# Lab notebook: an antibody Fv against a Flavobacteriia cytochrome c domain-containing protein

Target, cytochrome c domain-containing protein from Flavobacteriia: MKTKLTTLAFIFLTLIWTSCSDSDNDEITPDPPPTSGDVTYTNSIKSIVSGNCLSCHGSSPTNGAPMSLTTYTMVKDAALNRGLITLVENGTMPKDGSLSTAQKKAFSDWKSDGYLE

Starting antibody Fv, heavy chain (HC) and light chain (LC), each numbered sequentially: VH: EVQLVESGGGLVQPGGSLRLSCAASGFTLSDYYMHWVRQAPGKGLEWVGWINAGSSGTNYADSVKGRFTISADTSKNTAYLQMNSLRAEDTAVYYCARDGYTTSPTTISTPEDDYWGQGTLVTVSS VL: DIQMTQSPSSLSASVGDRVTITCRASQDIDHFLAWYQQKPGKAPKLLIYSADNLKSGVPSRFSGSGSGTDFTLTISSLQPEDFATYYCQQQLLFPWTFGQGTKVEIK

Everything below is computed, not measured: each effect is read by comparing how a structure prediction model rates the interface before and after a change.

## 1. HC S55M, HC T102F, LC F32T

Grafting HC S55M, HC T102F and LC F32T onto the starting design is predicted to loosen its grip on the target. The starting design remains the working design.

In CDR-H2, HC S55 has no steady target contact, while M55 reaches target P61. In CDR-H3, HC T102 only grazes target D77, and F102 loses even that. In CDR-L1, LC F32 lies against target N81, R82 and G83; T32 keeps only R82. The smaller, non-aromatic threonine probably covers less of this surface, but the whole pose also changes, so the loss cannot be pinned on one mutation.

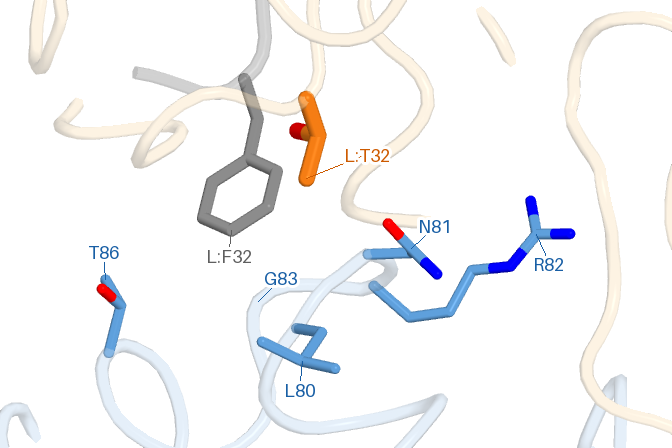
Close-up of LC F32T with target residues L80, N81, R82, G83 and T86; the old side chain is gray, the new one orange and the target blue. In every panel, a dashed line is a polar contact in that particular model; the text goes by what most predictions agree on, which may be fewer bonds.

## 2. HC P105S, HC P111L

HC P105S with HC P111L: a better binder, by prediction. The mutant becomes the working design.

Both positions are in CDR-H3, and neither changes its own contacts. Residue 105 keeps its backbone H-bond to target T71 and its touch on M74, as proline and as serine. Residue 111 rests on target N81 either way. The differences appear elsewhere: the side chain of HC Y101 gains an H-bond to the backbone of target A78, and LC W96 now lies against target R82. The gain may come from these neighbors settling better, though the contacts do not say which mutation is responsible.

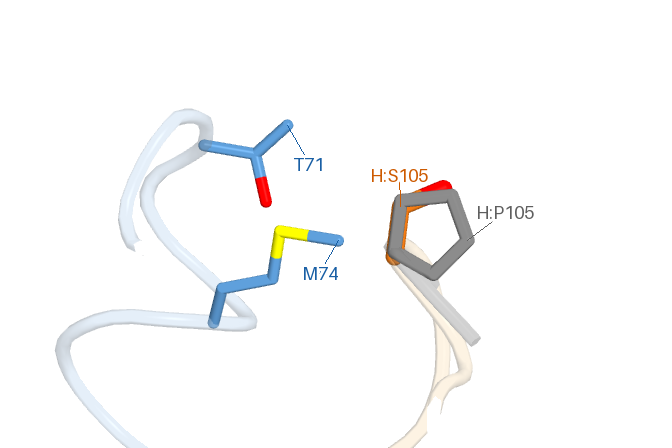
Close-up of HC P105S with target residues T71 and M74.

## 3. HC S105P, LC L92Q

Entry note: the mutant with HC S105P and LC L92Q is predicted to bind the target far less tightly than the working design, which stays as it is.

HC S105P restores the starting proline, and the backbone H-bond to target T71 and the contact with M74 both persist. The visible damage is on the light chain. In CDR-L3, LC L92 nestles against target G83, T86 and L87; Q92 has no steady contact there, and LC W96 comes away from target R82. A polar amide is likely a poor replacement for a greasy side chain beside L87, although the two mutations were not tested apart.

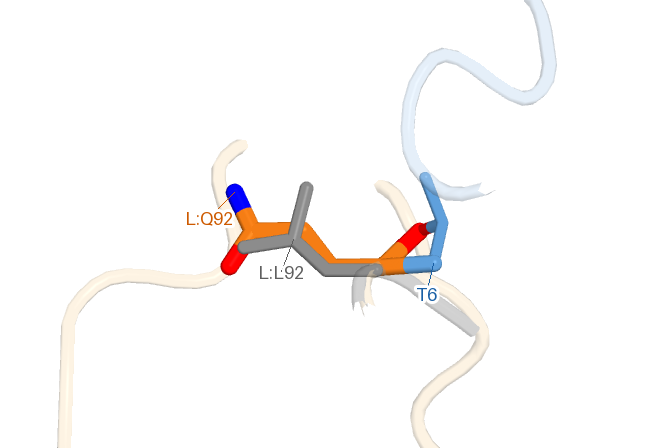
Close-up of LC L92Q with target residue T6, the old binder laid onto the new pose.

## 4. HC L111R, LC F32L

Curator note: with HC L111R and LC F32L in place, the binder plausibly binds the target worse, according to the model. The working design is unchanged.

HC R111 still touches target N81, as L111 does, but its positive charge now sits near the positive charge of target R82. That repulsion is a likely cost. LC L32 holds on to target N81 and R82 but gives up G83. Further losses follow: the HC Y101 H-bond to the backbone of target A78, the LC L92 contact with T86 and the LC W96 contact with R82. The two mutations share the blame.

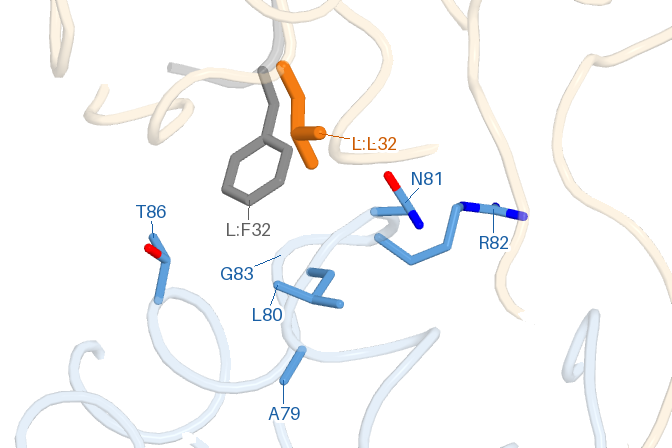
Close-up of LC F32L with target residues A79, L80, N81, R82, G83 and T86.

## 5. HC T103Y, HC S105N, LC D30R

Introduced together into this binder, HC T103Y, HC S105N and LC D30R are predicted to be a severe setback for binding. The working design stands.

Before the change, HC T103 just grazes target M74, HC S105 makes its backbone H-bond to T71 and touches M74, and LC D30 in CDR-L1 H-bonds to T86. Afterward the model offers no placement reliable enough to read contacts from. LC D30R does replace a negative charge with a positive one, which may disturb that corner, but the collapse cannot be assigned to any one of the three.

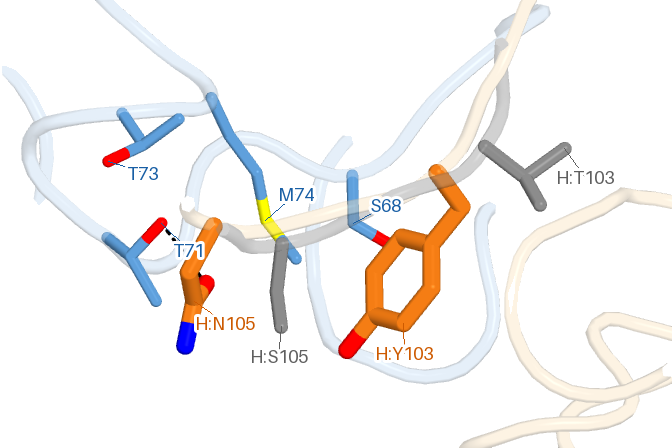
Close-up of HC S105N and HC T103Y with target residues S68, T71, T73 and M74.

## 6. HC I108K, LC L92H

Here is the call for HC I108K plus LC L92H: predicted binding is sharply down, and the working design is kept.

HC I108, in CDR-H3, is a broad contact, touching target T73, K76, D77 and L80. LC L92 covers G83, T86 and L87. With both replaced, the model no longer commits to a trustworthy pose, so the new contacts are unknown. Both mutations exchange a greasy side chain for a more polar one, which probably suits these surfaces poorly. Which does more harm is not resolved.

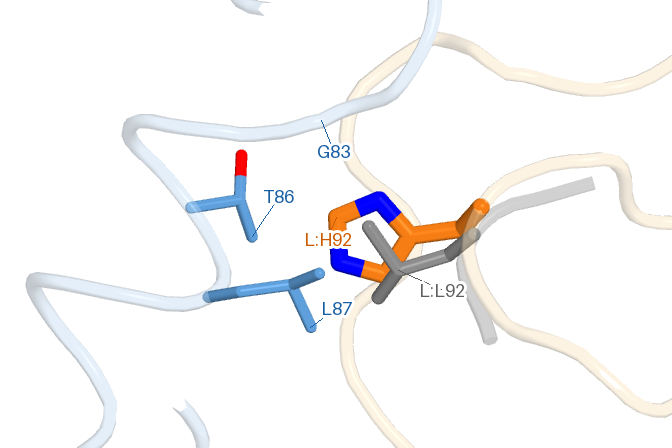
Close-up of LC L92H with target residues G83, T86 and L87, the variant laid onto the earlier design's pose.

## 7. HC Y33W, HC S109R, LC L92T

Grafting HC Y33W, HC S109R and LC L92T onto the working design is predicted to loosen its grip on the target badly. Nothing is carried forward.

In CDR-H1, the HC Y33 side chain H-bonds to the backbone of target P66 and lies against that proline. In CDR-H3, HC S109 bonds to target D77 through both its backbone and its side chain. LC L92 again supplies the contact with G83, T86 and L87. None of this can be traced in the mutant, whose pose is too uncertain to interpret. Threonine is smaller and more polar than leucine, a plausible weakness at LC 92, but three anchors change at once.

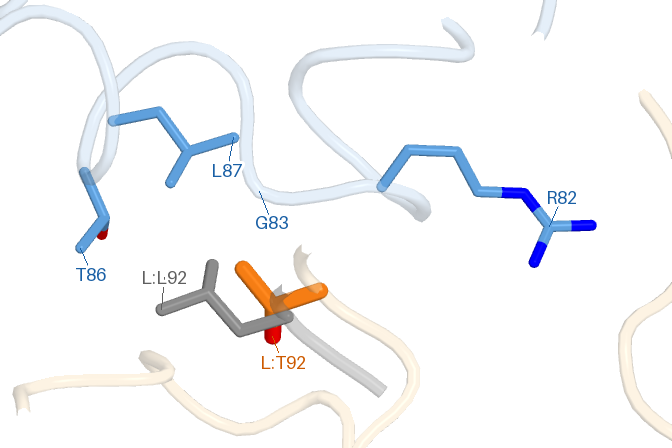
Close-up of LC L92T with target residues R82, G83, T86 and L87.

## 8. HC S105T, HC S109A, LC F32L

HC S105T, HC S109A and LC F32L: a much worse binder, by prediction. The working design does not change.

HC T105 loses the backbone H-bond to target T71 and the contact with M74. HC A109 loses both bonds to target D77; alanine has no hydroxyl, so the side-chain bond cannot form. LC L32 keeps R82 but not N81 or G83. The pose shifts as well, costing the salt bridge from HC D99 to target R82, the touch of HC Y101 on N81 and that of HC I108 on T73. With so much moving, the separate contributions stay hidden.

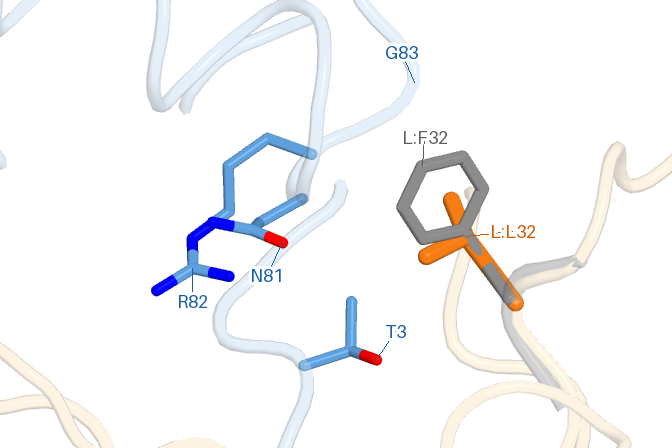
Close-up of LC F32L with target residues T3, N81, R82 and G83, the old binder laid onto the new pose.

## 9. HC T102Y, HC S105H, LC F32N

Entry note: the mutant with HC T102Y, HC S105H and LC F32N is predicted to bind the target less tightly than the working design, which is retained.

HC Y102 has no steady contact, where T102 at least grazes target D77. HC H105 still touches target M74 but drops the backbone H-bond to T71. LC N32 only skims N81, R82 and G83, where F32 sits firmly. Asparagine is small and polar and lacks the aromatic face, a likely reason for the thinner contact. The pose shifts too, and HC I108 leaves target T73, so the cause remains shared.

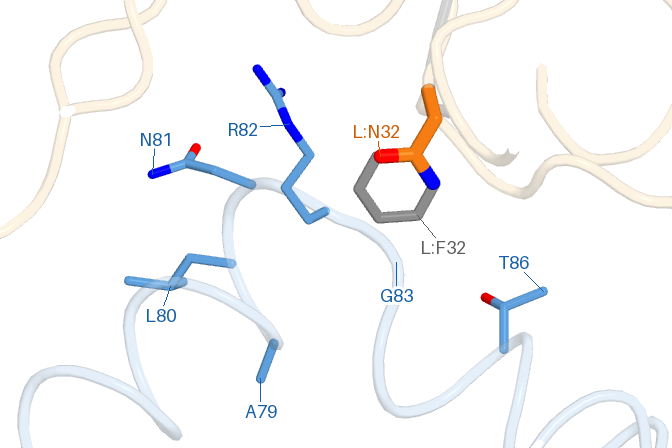
Close-up of LC F32N with target residues A79, L80, N81, R82, G83 and T86.

## 10. HC T103N, HC I108L

Curator note: with HC T103N and HC I108L in place, the binder plausibly binds the target better, in the model's view. This mutant is the new working design.

HC T103 only grazes target M74. N103 instead lies against M67, and its side chain H-bonds to the backbone of S68. HC L108 keeps target K76, D77 and L80 but gives up T73, and HC Y101 loses its H-bond to the backbone of A78. The new polar contact at 103 probably outweighs these small losses, though the pair is not separated here.

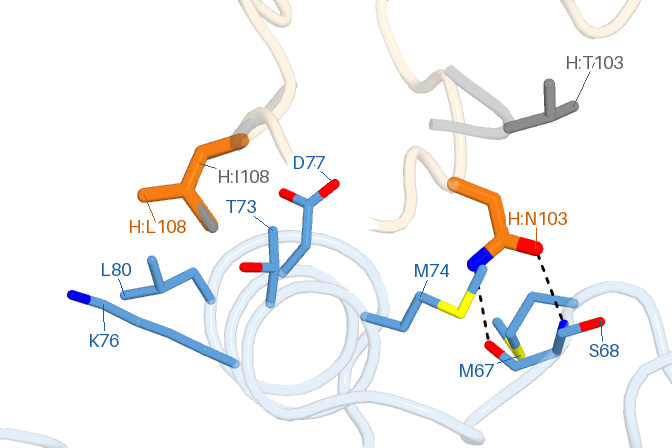
Close-up of HC I108L and HC T103N with target residues M67, S68, T73, M74, K76, D77 and L80.

## 11. HC N103S, HC L111P

Introduced into this binder, HC N103S and HC L111P are together predicted to be a large setback for binding. The working design holds.

HC S103 gives up target M67 and the H-bond to the S68 backbone, and merely grazes M74. Serine is shorter than asparagine, so it probably cannot reach as far. HC P111, the starting residue, still touches N81. Elsewhere, LC L93 gains target T92, while HC L108 loses L80 and LC W96 loses R82. The lost contacts at 103 are the clearest change, but L111P may contribute.

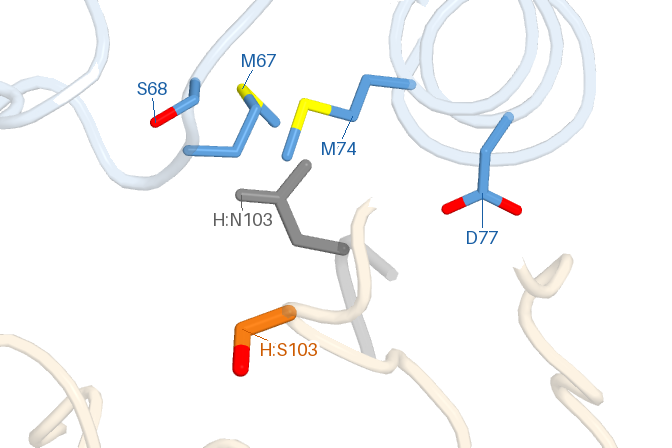
Close-up of HC N103S with target residues M67, S68, M74 and D77.

## 12. HC S55Y, HC L108I, HC T110S

Here is the call for HC S55Y, HC L108I and HC T110S: predicted binding is up, and the mutant becomes the working design.

HC S55 has no steady contact. Y55 lies against target P61, and its side chain H-bonds to the backbone of A65 and P66. HC I108, the starting residue restored, recovers target T73 while keeping K76, D77 and L80. HC 110 touches nothing steadily as threonine or as serine. One loss goes the other way: the HC S105 backbone H-bond to T71. Tyrosine offers both an aromatic ring and a polar hydroxyl, a likely source of the gain, though I108 may share in it.

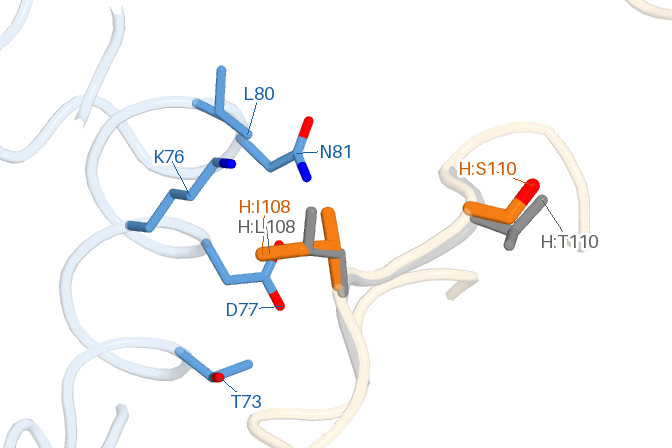
Close-up of HC L108I and HC T110S with target residues T73, K76, D77, L80 and N81.

## 13. HC N103S, HC I108T

Grafting HC N103S and HC I108T onto the working design is predicted to loosen its grip on the target severely. The working design is kept.

HC S103 again loses M67, S68 and the H-bond to the S68 backbone, leaving a faint touch on M74. HC T108 retains only target D77, giving up T73, K76 and L80. Threonine is less greasy than isoleucine, which probably weakens this contact. Both positions lose ground, so the drop belongs to the pair.

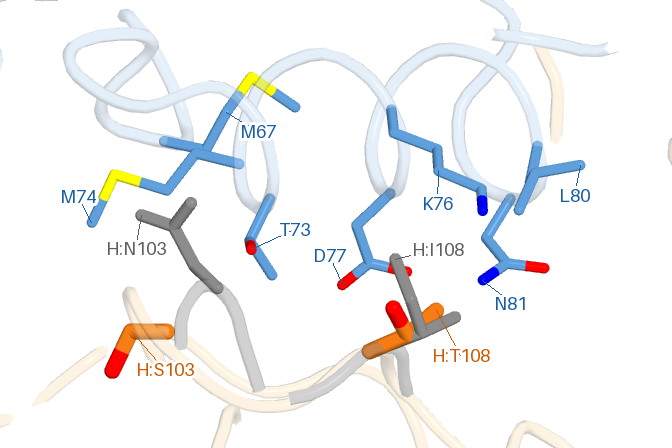
Close-up of HC I108T and HC N103S with target residues M67, T73, M74, K76, D77, L80 and N81.

## 14. HC L111F, LC F32I

HC L111F with LC F32I: a far worse binder, by prediction. The working design is left as it was.

HC F111 loses the contact with target N81 that L111 makes; the bulkier ring may not fit there. LC I32 keeps R82 and G83 but drops N81, and LC L92 comes away from T86. The two mutations are not separated.

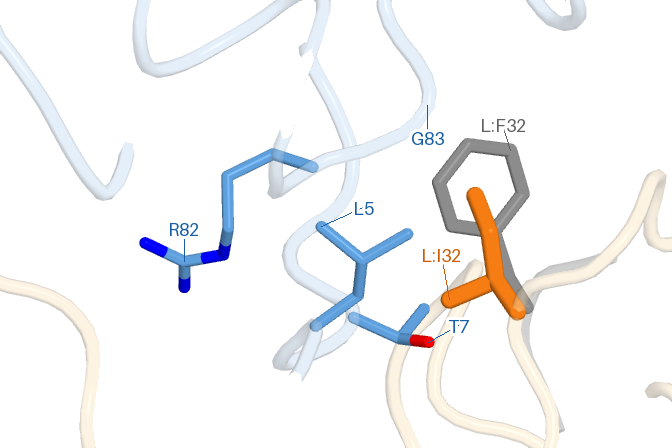
Close-up of LC F32I with target residues L5, T7, R82 and G83, the old binder laid onto the new pose.

## Final design and what this target wants

The overall best is the mutant from entry 12, predicted to be far better than the start: VH: EVQLVESGGGLVQPGGSLRLSCAASGFTLSDYYMHWVRQAPGKGLEWVGWINAGYSGTNYADSVKGRFTISADTSKNTAYLQMNSLRAEDTAVYYCARDGYTNSSTTISSLEDDYWGQGTLVTVSS VL: DIQMTQSPSSLSASVGDRVTITCRASQDIDHFLAWYQQKPGKAPKLLIYSADNLKSGVPSRFSGSGSGTDFTLTISSLQPEDFATYYCQQQLLFPWTFGQGTKVEIK

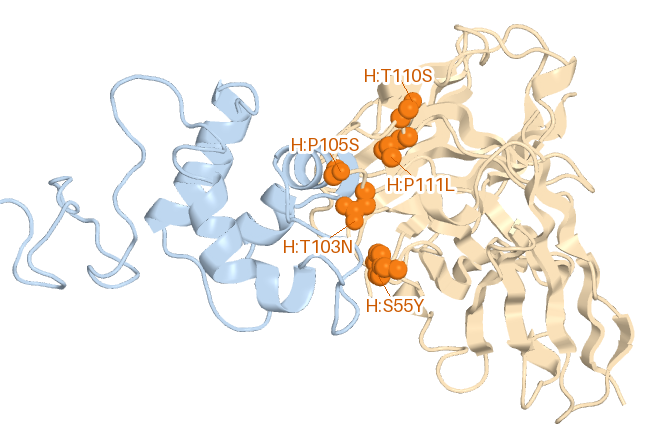
The whole final complex, target pale blue and binder pale orange, with the side chains that differ from the start as orange spheres.

The predictions favor a binder that combines greasy contacts with a few well-placed polar ones. On the heavy chain, position 108 favors isoleucine or leucine against target K76, D77 and L80; lysine and threonine appear only in far worse mutants. Position 103 favors asparagine, which reaches M67 and the S68 backbone. Serine there loses both contacts in two separate mutants, each carrying another mutation. Position 55 favors tyrosine for P61 and the A65 and P66 backbone; methionine touches only P61.

HC Y33 at P66 and HC S109 at D77 are worth keeping, since their replacements occur only in poor combinations. HC 105 works as serine, while asparagine, threonine and histidine all come with losses. HC 111 favors leucine; arginine brings a positive charge near target R82, and phenylalanine loses N81. HC D99 offers that arginine a better match, a salt bridge.

On the light chain, position 32 favors phenylalanine: threonine, leucine, asparagine and isoleucine all accompany weaker predictions and thinner contact around N81 to G83. Position 92 favors leucine against G83, T86 and L87, with glutamine, histidine and threonine all in far worse mutants. LC D30, bonded to T86, is best left acidic on the little evidence available. Because every mutant here carries at least two mutations, these preferences are patterns across combinations, not isolated effects.